Designing a minibinder against a Vibrionales diguanylate cyclase

This site on a diguanylate cyclase from Vibrionales poses a mixed chemical problem. It combines the edge of a β-sheet, which offers backbone hydrogen bonds, with hydrophobic side chains and charged groups on the surrounding strands and helices. A binder must complement all three without burying an unpaired charge. Every structure and binding outcome here is computed by a model, not measured.

The target sequence: MKDQSKQDELTGLYNRKKFDAIKLKEFELIYFDLDGLKKVNDRKGHKVGDLMIVRFSQALSQTVVEDEMVFRVGGDEFVATAQLGRGGDFVSQVSNLLHGENISFSYGIEVTNQDNFQQALEESDKAMYAMKQARSSVAADV

The starting binder, 63 residues long: MLTARELFEIIYEDVKEEMEKNGGKFIYIDIKKYKDSGFSKKEIILFIIEAAKQVNIEEELKR

Structure prediction before any mutation:
Amino acid sequence: MKDQSKQDELTGLYNRKKFDAIKLKEFELIYFDLDGLKKVNDRKGHKVGDLMIVRFSQALSQTVVEDEMVFRVGGDEFVATAQLGRGGDFVSQVSNLLHGENISFSYGIEVTNQDNFQQALEESDKAMYAMKQARSSVAADV
Amino acid sequence: MLTARELFEIIYEDVKEEMEKNGGKFIYIDIKKYKDSGFSKKEIILFIIEAAKQVNIEEELKR
């Protein structure tokens, strides 16, 4: 028994009507690493480290406009989606909000777009078949 | 090892649950949950972003 409707809703069939309504849009992906969280936890306790995380999260959220989003993806790692061309200003605003608060972070910015997801699904399905053919020889993790 | 569709289904449900808790713009998904998936960190992050966009679109279409 196949559950065809479940895949259609999740995989970008989305339903064809929903998918056709989504505009292709480039955006800037910003990675953030919060500096020195382990040191703060070790010296001042995890309660203070948690406050540092909360404050950084607030600064990111205050900087977001329109359809931009912020994600915490690990203990000291965050990601934001910024409108194309806003990545530098996004980071500068975060720095400005945190000025004088003894919170430091590292970052990286790259351009990406929504089409990469659909292409990645299609290429992953092809790679799955190729991996099954190659399982008896080698799997290299790079 | 998961297929991309299997991983995305898992991530989508996790993201949807978090967005329902938090009202949508700030989402905590610890990517270490998916470390054995066979996908890179960047691929997992892109799946999280896409899942969040899909949840937002679904909420808009209900209105």
């Amino acid at each position: 028994m196949k559950d065809q409707s479940k895949q259609d809703e999740l995989t970008g069939l989305y339903n064809r009507k929903k998918f056709d309504a989504i505009k292709l849009k480039e955006f800037e992906l910003i990675y953030f690493d919060l500096d020195g969280l382990k040191k703060v936890n070790d010296r001042k306790g995890h309660k203070v480290g948690d406050l540092m995380i909360v404050r950084f999260s607030q600064a990111l959220s205050q900087t977001v406009v329109e359809d931009e989003m912020v994600f915490r993806v690990g203990g000291d790692e965050f990601v934001a989606t910024a409108q194309l061309g806003r990545g530098g200003d996004f980071v500068s605003q975060v720095s400005n909000l945190l000025h004088g608060e003894n919170i430091s972070f590292s970052y990286g910015i790259e351009v990406t777009n929504q089409d990469n997801f659909q292409q990645a699904l299609e290429e992953s399905d092809k790679a799955m078949y190729a991996m099954k053919q190659a399982r008896s020889s080698v799997a290299a993790d790079v | 090892m998961l297929t991309a569709r299997e991983l995305f289904e898992i991530i989508y449900e996790d993201v949807k649950e978090e967005m329902e808790k938090n009202g949508g713009k700030f989402i905590y998904i610890d990517i270490k949950k998916y470390k054995d998936s066979g996908f890179s960190k960047k691929e997992i992050i892109l799946f999280i972003i896409e899942a969040a966009k899909q949840v937002n679109i679904e909420e808009e279409l209900k209105r």

Labels such as F71 always denote target residues, while binder residues are given by position. The binder starts with its strand paired to V70 and R72, and its two helices lying against the target. Each trial alters the working design, meaning the best so far, and is compared with it.

Trial 1 substitutes E to D at position 9, away from the target, and, in the second helix, E to K at position 50, against F117, and A to Q at position 52, against M69 and F71. When these are applied, binding should weaken greatly. The binder docks differently, with lysine near F19 and glutamine off F71, so no single cause stands out.

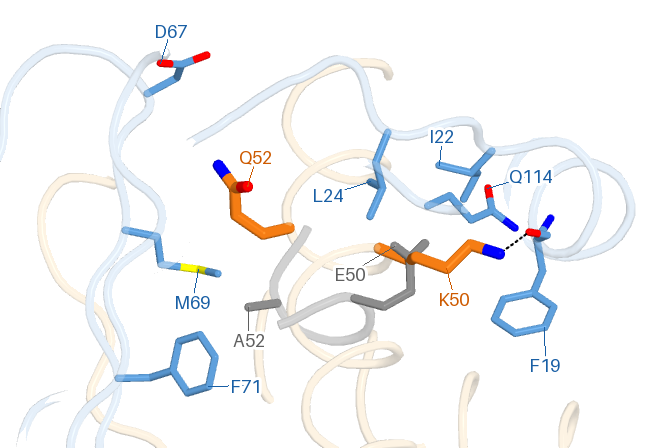
E to K at position 50 and A to Q at position 52 near F19, M69 and F71, with old side chains gray, new ones orange and target residues blue. In every panel, a dashed line is a polar contact in that particular model; some don't hold up in repeat predictions, and the text doesn't count them.

Trial 2 changes the strand, F to Y at position 26, which rests on S57, V70, R72 and F78, and I to H at position 29, backbone-bonded to R72. It adds E to Q at position 58, which grazes K18. The predicted verdict is strongly detrimental. Tyrosine loses V70 and F78 while histidine keeps the backbone bond, but neither is tested alone.

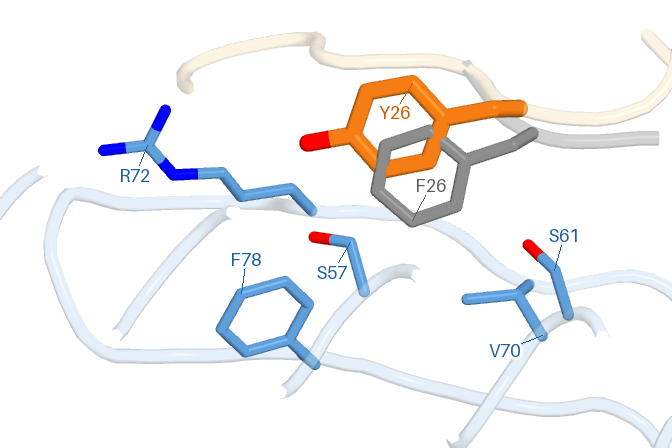
F to Y at position 26, with S57, V70, R72 and F78.

Trial 3 makes A to D at position 4, against L121, Y to F at position 28, against R72, and K to V at position 41, salt-bridged to E77. The modelled hold becomes much looser. In a new pose, aspartate pairs with R16 and phenylalanine reaches V70 and F78. Placing charge beside a leucine and removing a salt bridge may both disfavor the original arrangement.

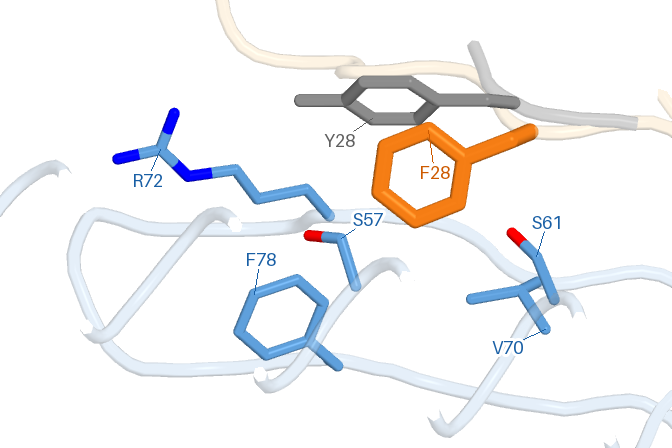
Y to F at position 28 near V70, R72 and F78, with the old binder laid onto the new pose.

Trial 4 makes K to H at position 25, a loop residue hydrogen-bonded to E66 and V70, and Y to W at position 28, against R72. With them come D to F at position 30, brushing V73 and G74, and K to I at position 53, against M69. Given these, the model expects greatly diminished binding. The binder shifts, tryptophan meets F19 and F71, and backbone bonds to V70, R72 and V73 vanish. Lost strand pairing is the likely cost.

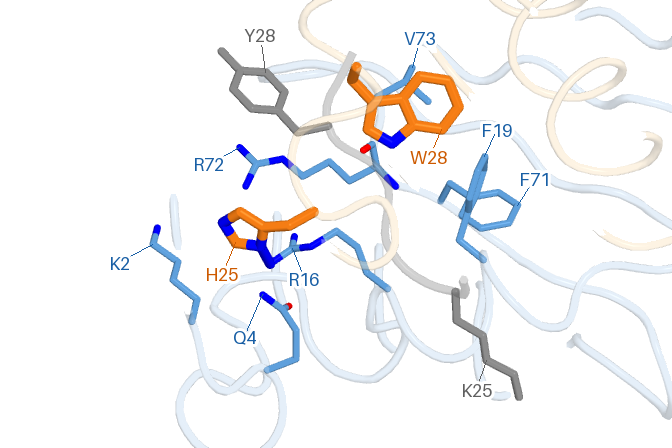
K to H at position 25 and Y to W at position 28 near F19, F71 and V73, with the old binder laid onto the new pose.

Trial 5 tries R to K at position 5, a first-helix partner of D125, F to E at position 26, against V70 and F78, and E to L at position 50, against F117. These are predicted to weaken binding. The pose shifts, the D125 bridge goes, and glutamate hydrogen-bonds to S61, probably a poor exchange for aromatic packing.

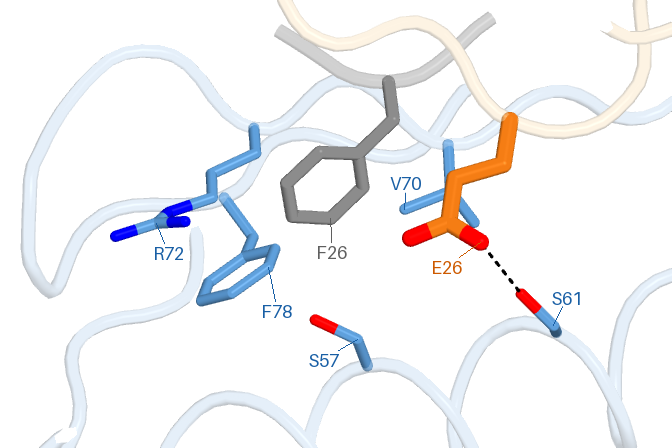
F to E at position 26, with S61, V70 and F78.

Trial 6 makes Y to T at position 12, grazing L10, I to L at position 29, bonded to R72, and N to Y at position 56, grazing M69. With these applied, binding should weaken. The pose moves, yet the backbone bond survives and tyrosine settles on M69. The contacts leave the loss unexplained.

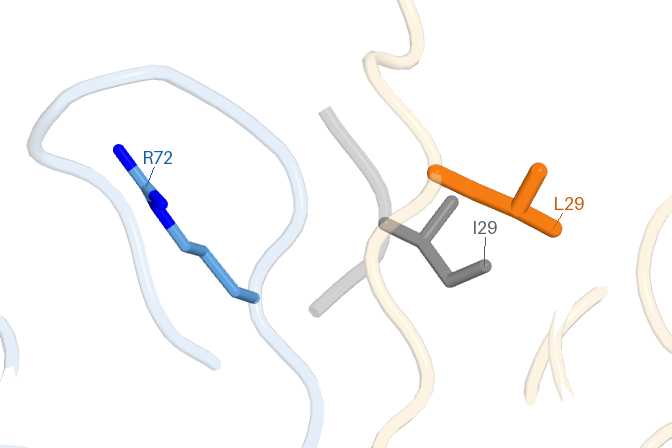
I to L at position 29, beside R72.

Trial 7 makes L to Y at position 2, near M128, I to V at position 31, in the loop bonded to V73, and I to L at position 49, where the second helix meets F71 and T81. The computed verdict is detrimental. Valine preserves its contacts and leucine adds L29, but position 5 loses D125. Extra packing does not guarantee a better prediction.

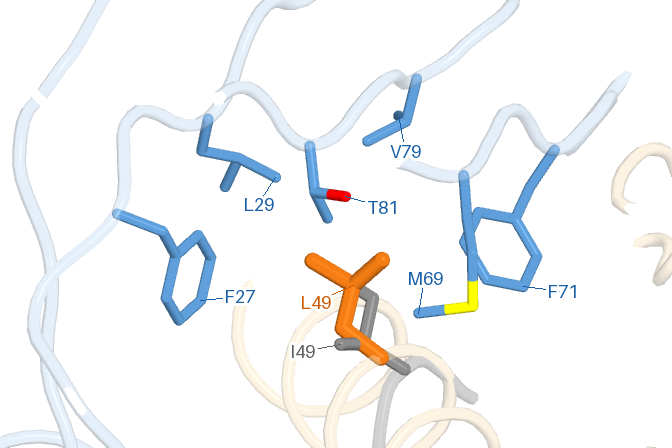
I to L at position 49, among L29, F71 and T81.

Trial 8 combines L to F at position 2, near M128, R to K at position 5, paired with D125, I to V at position 27, a strand residue on F71, and F to Y at position 47, against F117. The modelled hold is neither tighter nor looser. Valine still covers F71, and lysine and tyrosine both reach L121, perhaps offsetting the lost salt bridge.

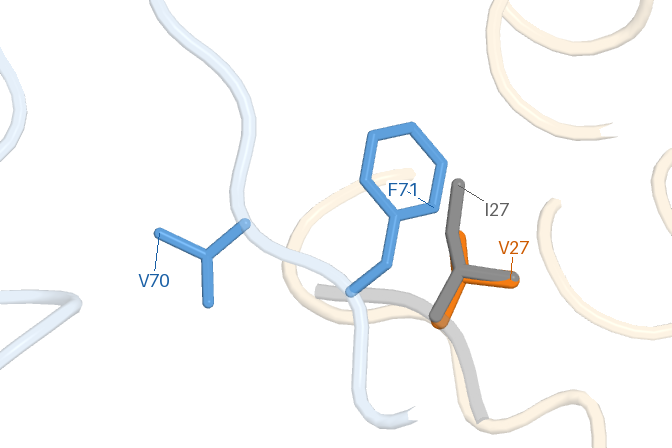
I to V at position 27, with V70 and F71.

Trial 9 repeats L to F at position 2 and I to V at position 27, now with F to I at position 8, where the first helix rests on F117. The model expects sharply diminished binding. The pose shifts, and first-helix contacts with F117, L121 and D125 disappear. Comparison with trial 8 casts suspicion on position 8, although that trial carries other substitutions too.

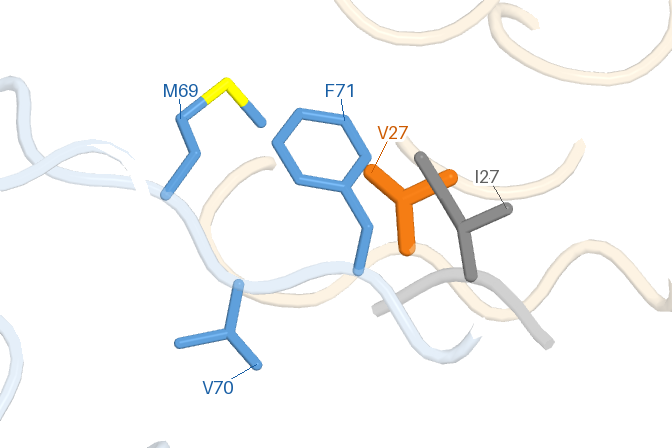
I to V at position 27, with M69, V70 and F71.

Trial 10 makes Y to R at position 12, near L10, I to S at position 27, on F71, and Q to T at position 54, which has no lasting contact. These are predicted to weaken binding greatly. Serine keeps the backbone bonds and still touches F71, but position 49 loses that ring. A small polar residue plausibly supports this hydrophobic cluster less well than isoleucine or valine.

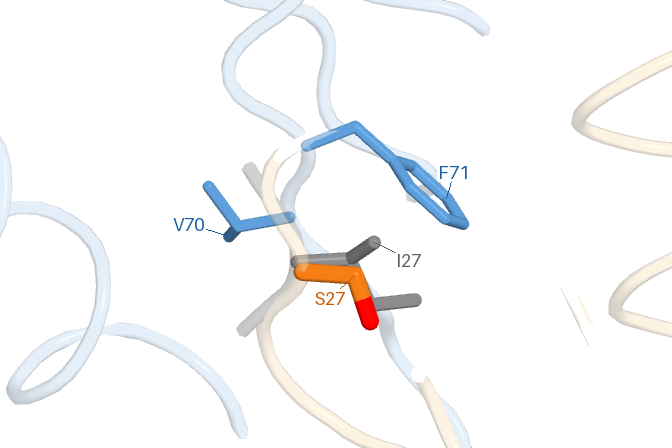
I to S at position 27, with V70 and F71.

Trial 11 alters the second helix: E to Q at position 50, against F117, A to G at position 52, against M69 and F71, and I to A at position 57, against I22. With these applied, binding should stay about the same. The pose shifts and packing thins at positions 50 and 52, suggesting that both have some latitude. Alanine still reaches I22.

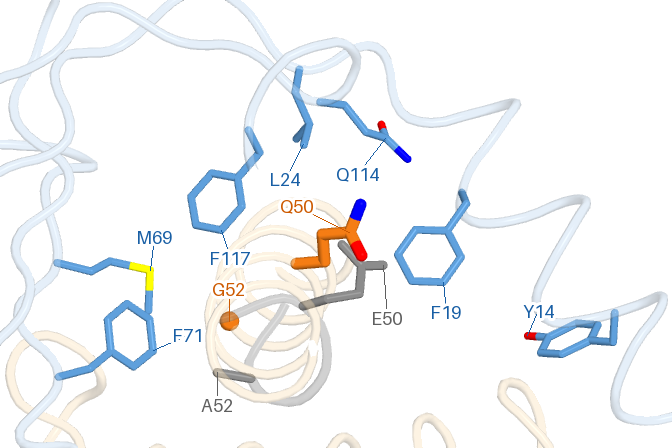
E to Q at position 50 and A to G at position 52, near M69, F71 and F117.

Trial 12 makes Y to D at position 28, against R72, I to V at position 31, against V73, and I to V at position 49, against F71 and T81. The predicted verdict is beneficial, and this becomes the working design. Aspartate forms a salt bridge with R72, and valine at position 49 adds F27 and L29. Charge complementarity and a closer-fitting helix could both contribute.

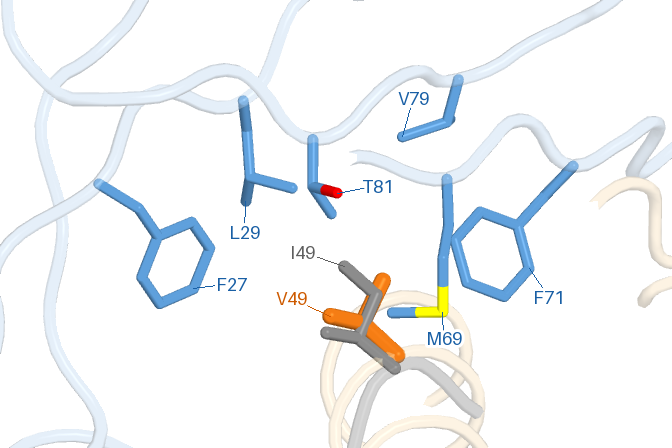
I to V at position 49, among F27, L29, F71 and T81.

Trial 13 enlarges four residues: I to W at position 29, bonded to R72, E to W at position 50, against Q114 and F117, A to V at position 52, against M69 and F71, and Q to R at position 54, against F19. The modelled hold is far looser. Tryptophan at position 50 gains L24 and F27, but position 31 loses its backbone bond to V73. The added bulk may strain the strand pairing.

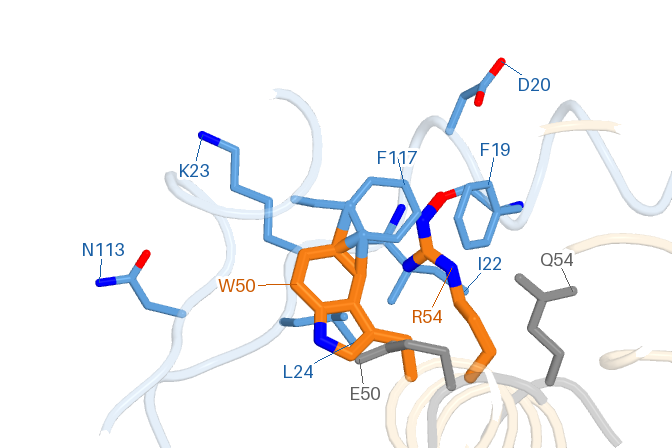
E to W at position 50 and Q to R at position 54, near F19, L24 and F117.

Trial 14 makes D to T at position 28, salt-bridged to R72, I to R at position 29, backbone-bonded to R72, and N to Y at position 56, grazing M69. The model expects essentially unaltered binding. The bridge disappears while tyrosine lies on D67 and M69, so either the bridge is dispensable or the new packing compensates.

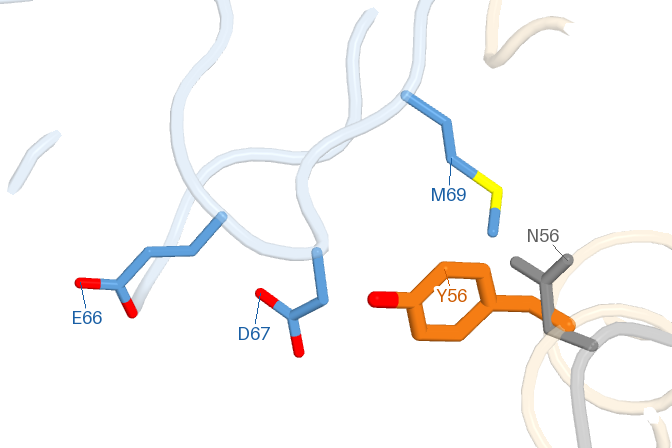
N to Y at position 56, with D67 and M69.

Trial 15 repeats I to R at position 29, with R to H at position 5, paired with D125, and K to L at position 42, a second-helix partner of E110. These are predicted to weaken binding severely. Both salt bridges go, histidine moves to L10, and leucine finds no partner. Since trials 8 and 11 tolerate losing the D125 bridge, position 42 is a reasonable suspect.

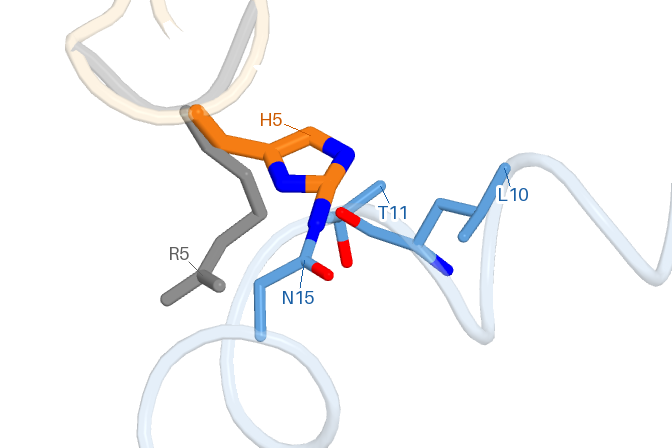
R to H at position 5 near L10, with the old binder laid onto the new pose.

Trial 16 makes T to Q at position 3, a loop residue on M128, A to E at position 52, on M69 and F71, and Q to R at position 54, on F19. With these applied, binding should weaken. Glutamine leaves M128, arginine turns to L13, and glutamate stays against M69 and F71, a hydrophobic setting that probably penalizes its charge.

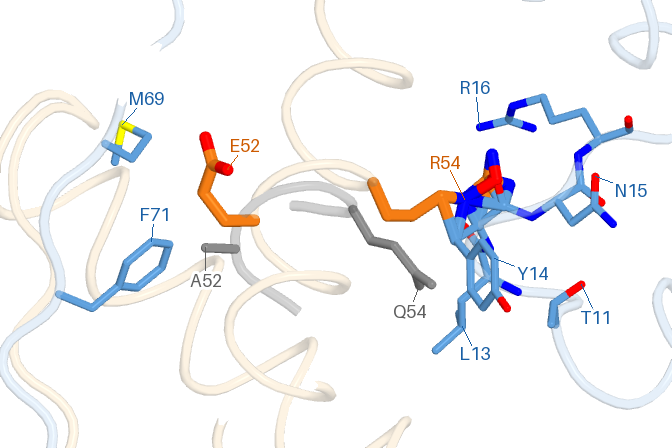
Q to R at position 54 and A to E at position 52, with L13, M69 and F71.

Trial 17 makes I to L at position 29, bonded to R72, K to N at position 42, paired with E110, I to K at position 45, against Y31, V73 and V79, and E to L at position 58, grazing Y14. The computed verdict is strongly detrimental. Lysine at position 45 bridges to E77, but the pose shifts and the first helix leaves F117 and L121. Partly burying that charge, and removing the one at position 42, may outweigh the gain.

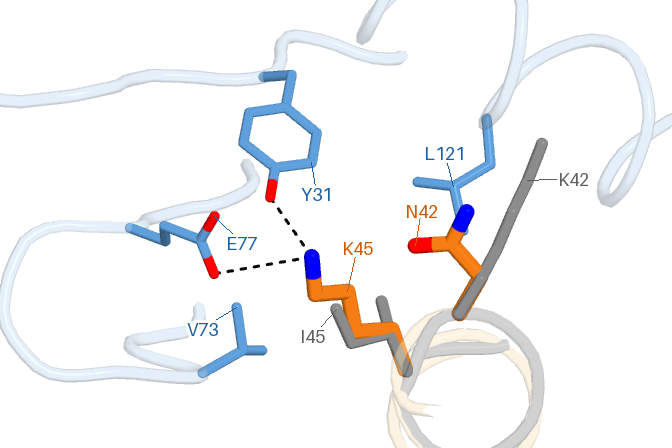
I to K at position 45 and K to N at position 42 near Y31, E77 and L121, with the old binder laid onto the new pose.

Trial 18 makes F to Y at position 26, against S57, V70 and F78, K to R at position 42, paired with E110, L to E at position 46, grazing L29, and K to F at position 53, against F27 and M69. The modelled hold is tighter, and this becomes the working design. Tyrosine hydrogen-bonds to S57, arginine bridges to D125, glutamate bonds to Q118, and phenylalanine adds T81 and Q114. The second helix seems to take over where the first loses F117 and L121. The same tyrosine appears in trial 2, so its effect cannot be judged apart from its companions.

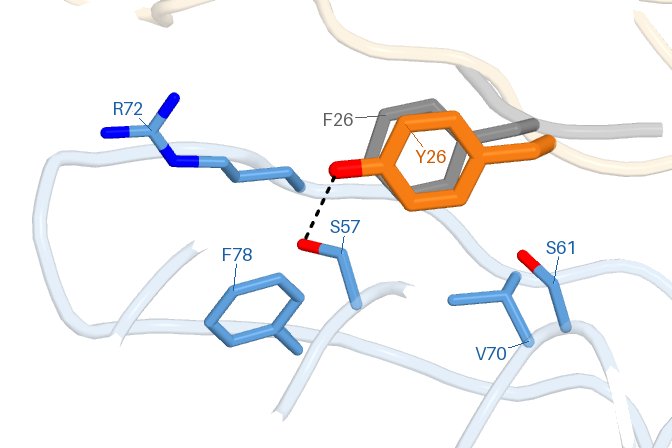
F to Y at position 26, with S57, V70 and F78.

Trial 19 makes E to Q at position 50, brushing Q114, A to G at position 52, on M69 and F71, and Q to E at position 54, which has no lasting contact. The model expects roughly unchanged binding. Only position 52 noticeably loses contact, again suggesting that its methyl group contributes little.

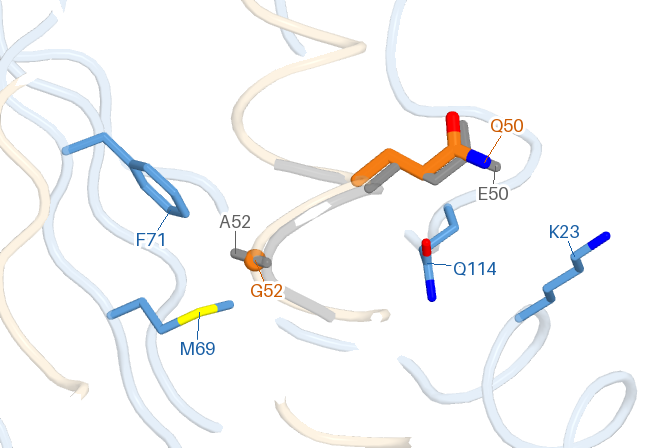
A to G at position 52 and E to Q at position 50, with M69, F71 and Q114.

The best design carries the substitutions from trials 12 and 18. It has a confidently modelled interface and is predicted to bind far better than the start.

Its sequence: MLTARELFEIIYEDVKEEMEKNGGKYIDIDVKKYKDSGFSKREIIEFIVEAAFQVNIEEELKR

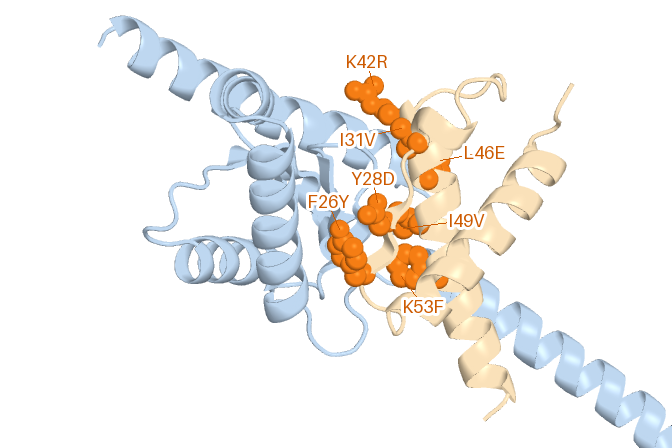
The final complex, with the target pale blue, the binder pale orange and side chains that differ from the start as orange spheres.

The predictions favor a binder whose positions 25, 27, 29 and 31 pair through their backbones with V70, R72 and V73. Along that strand, they favor an aromatic residue at position 26 and a branched hydrophobic one at position 27. Aspartate at position 28 complements R72, though it may not be essential.

On the second helix, they favor aliphatic residues at positions 45, 48 and 49 over V73, F71 and F117, a small uncharged residue at position 52, and phenylalanine at position 53 against F27 and M69. Around this core, positive side chains at positions 41 and 42 meet E77 and D125, and glutamate at position 46 meets Q118. Because substitutions come in groups, these preferences remain inferences. The predictions argue against bulk that disturbs strand pairing, charge within the hydrophobic patch, and removal of the positive charge at position 42.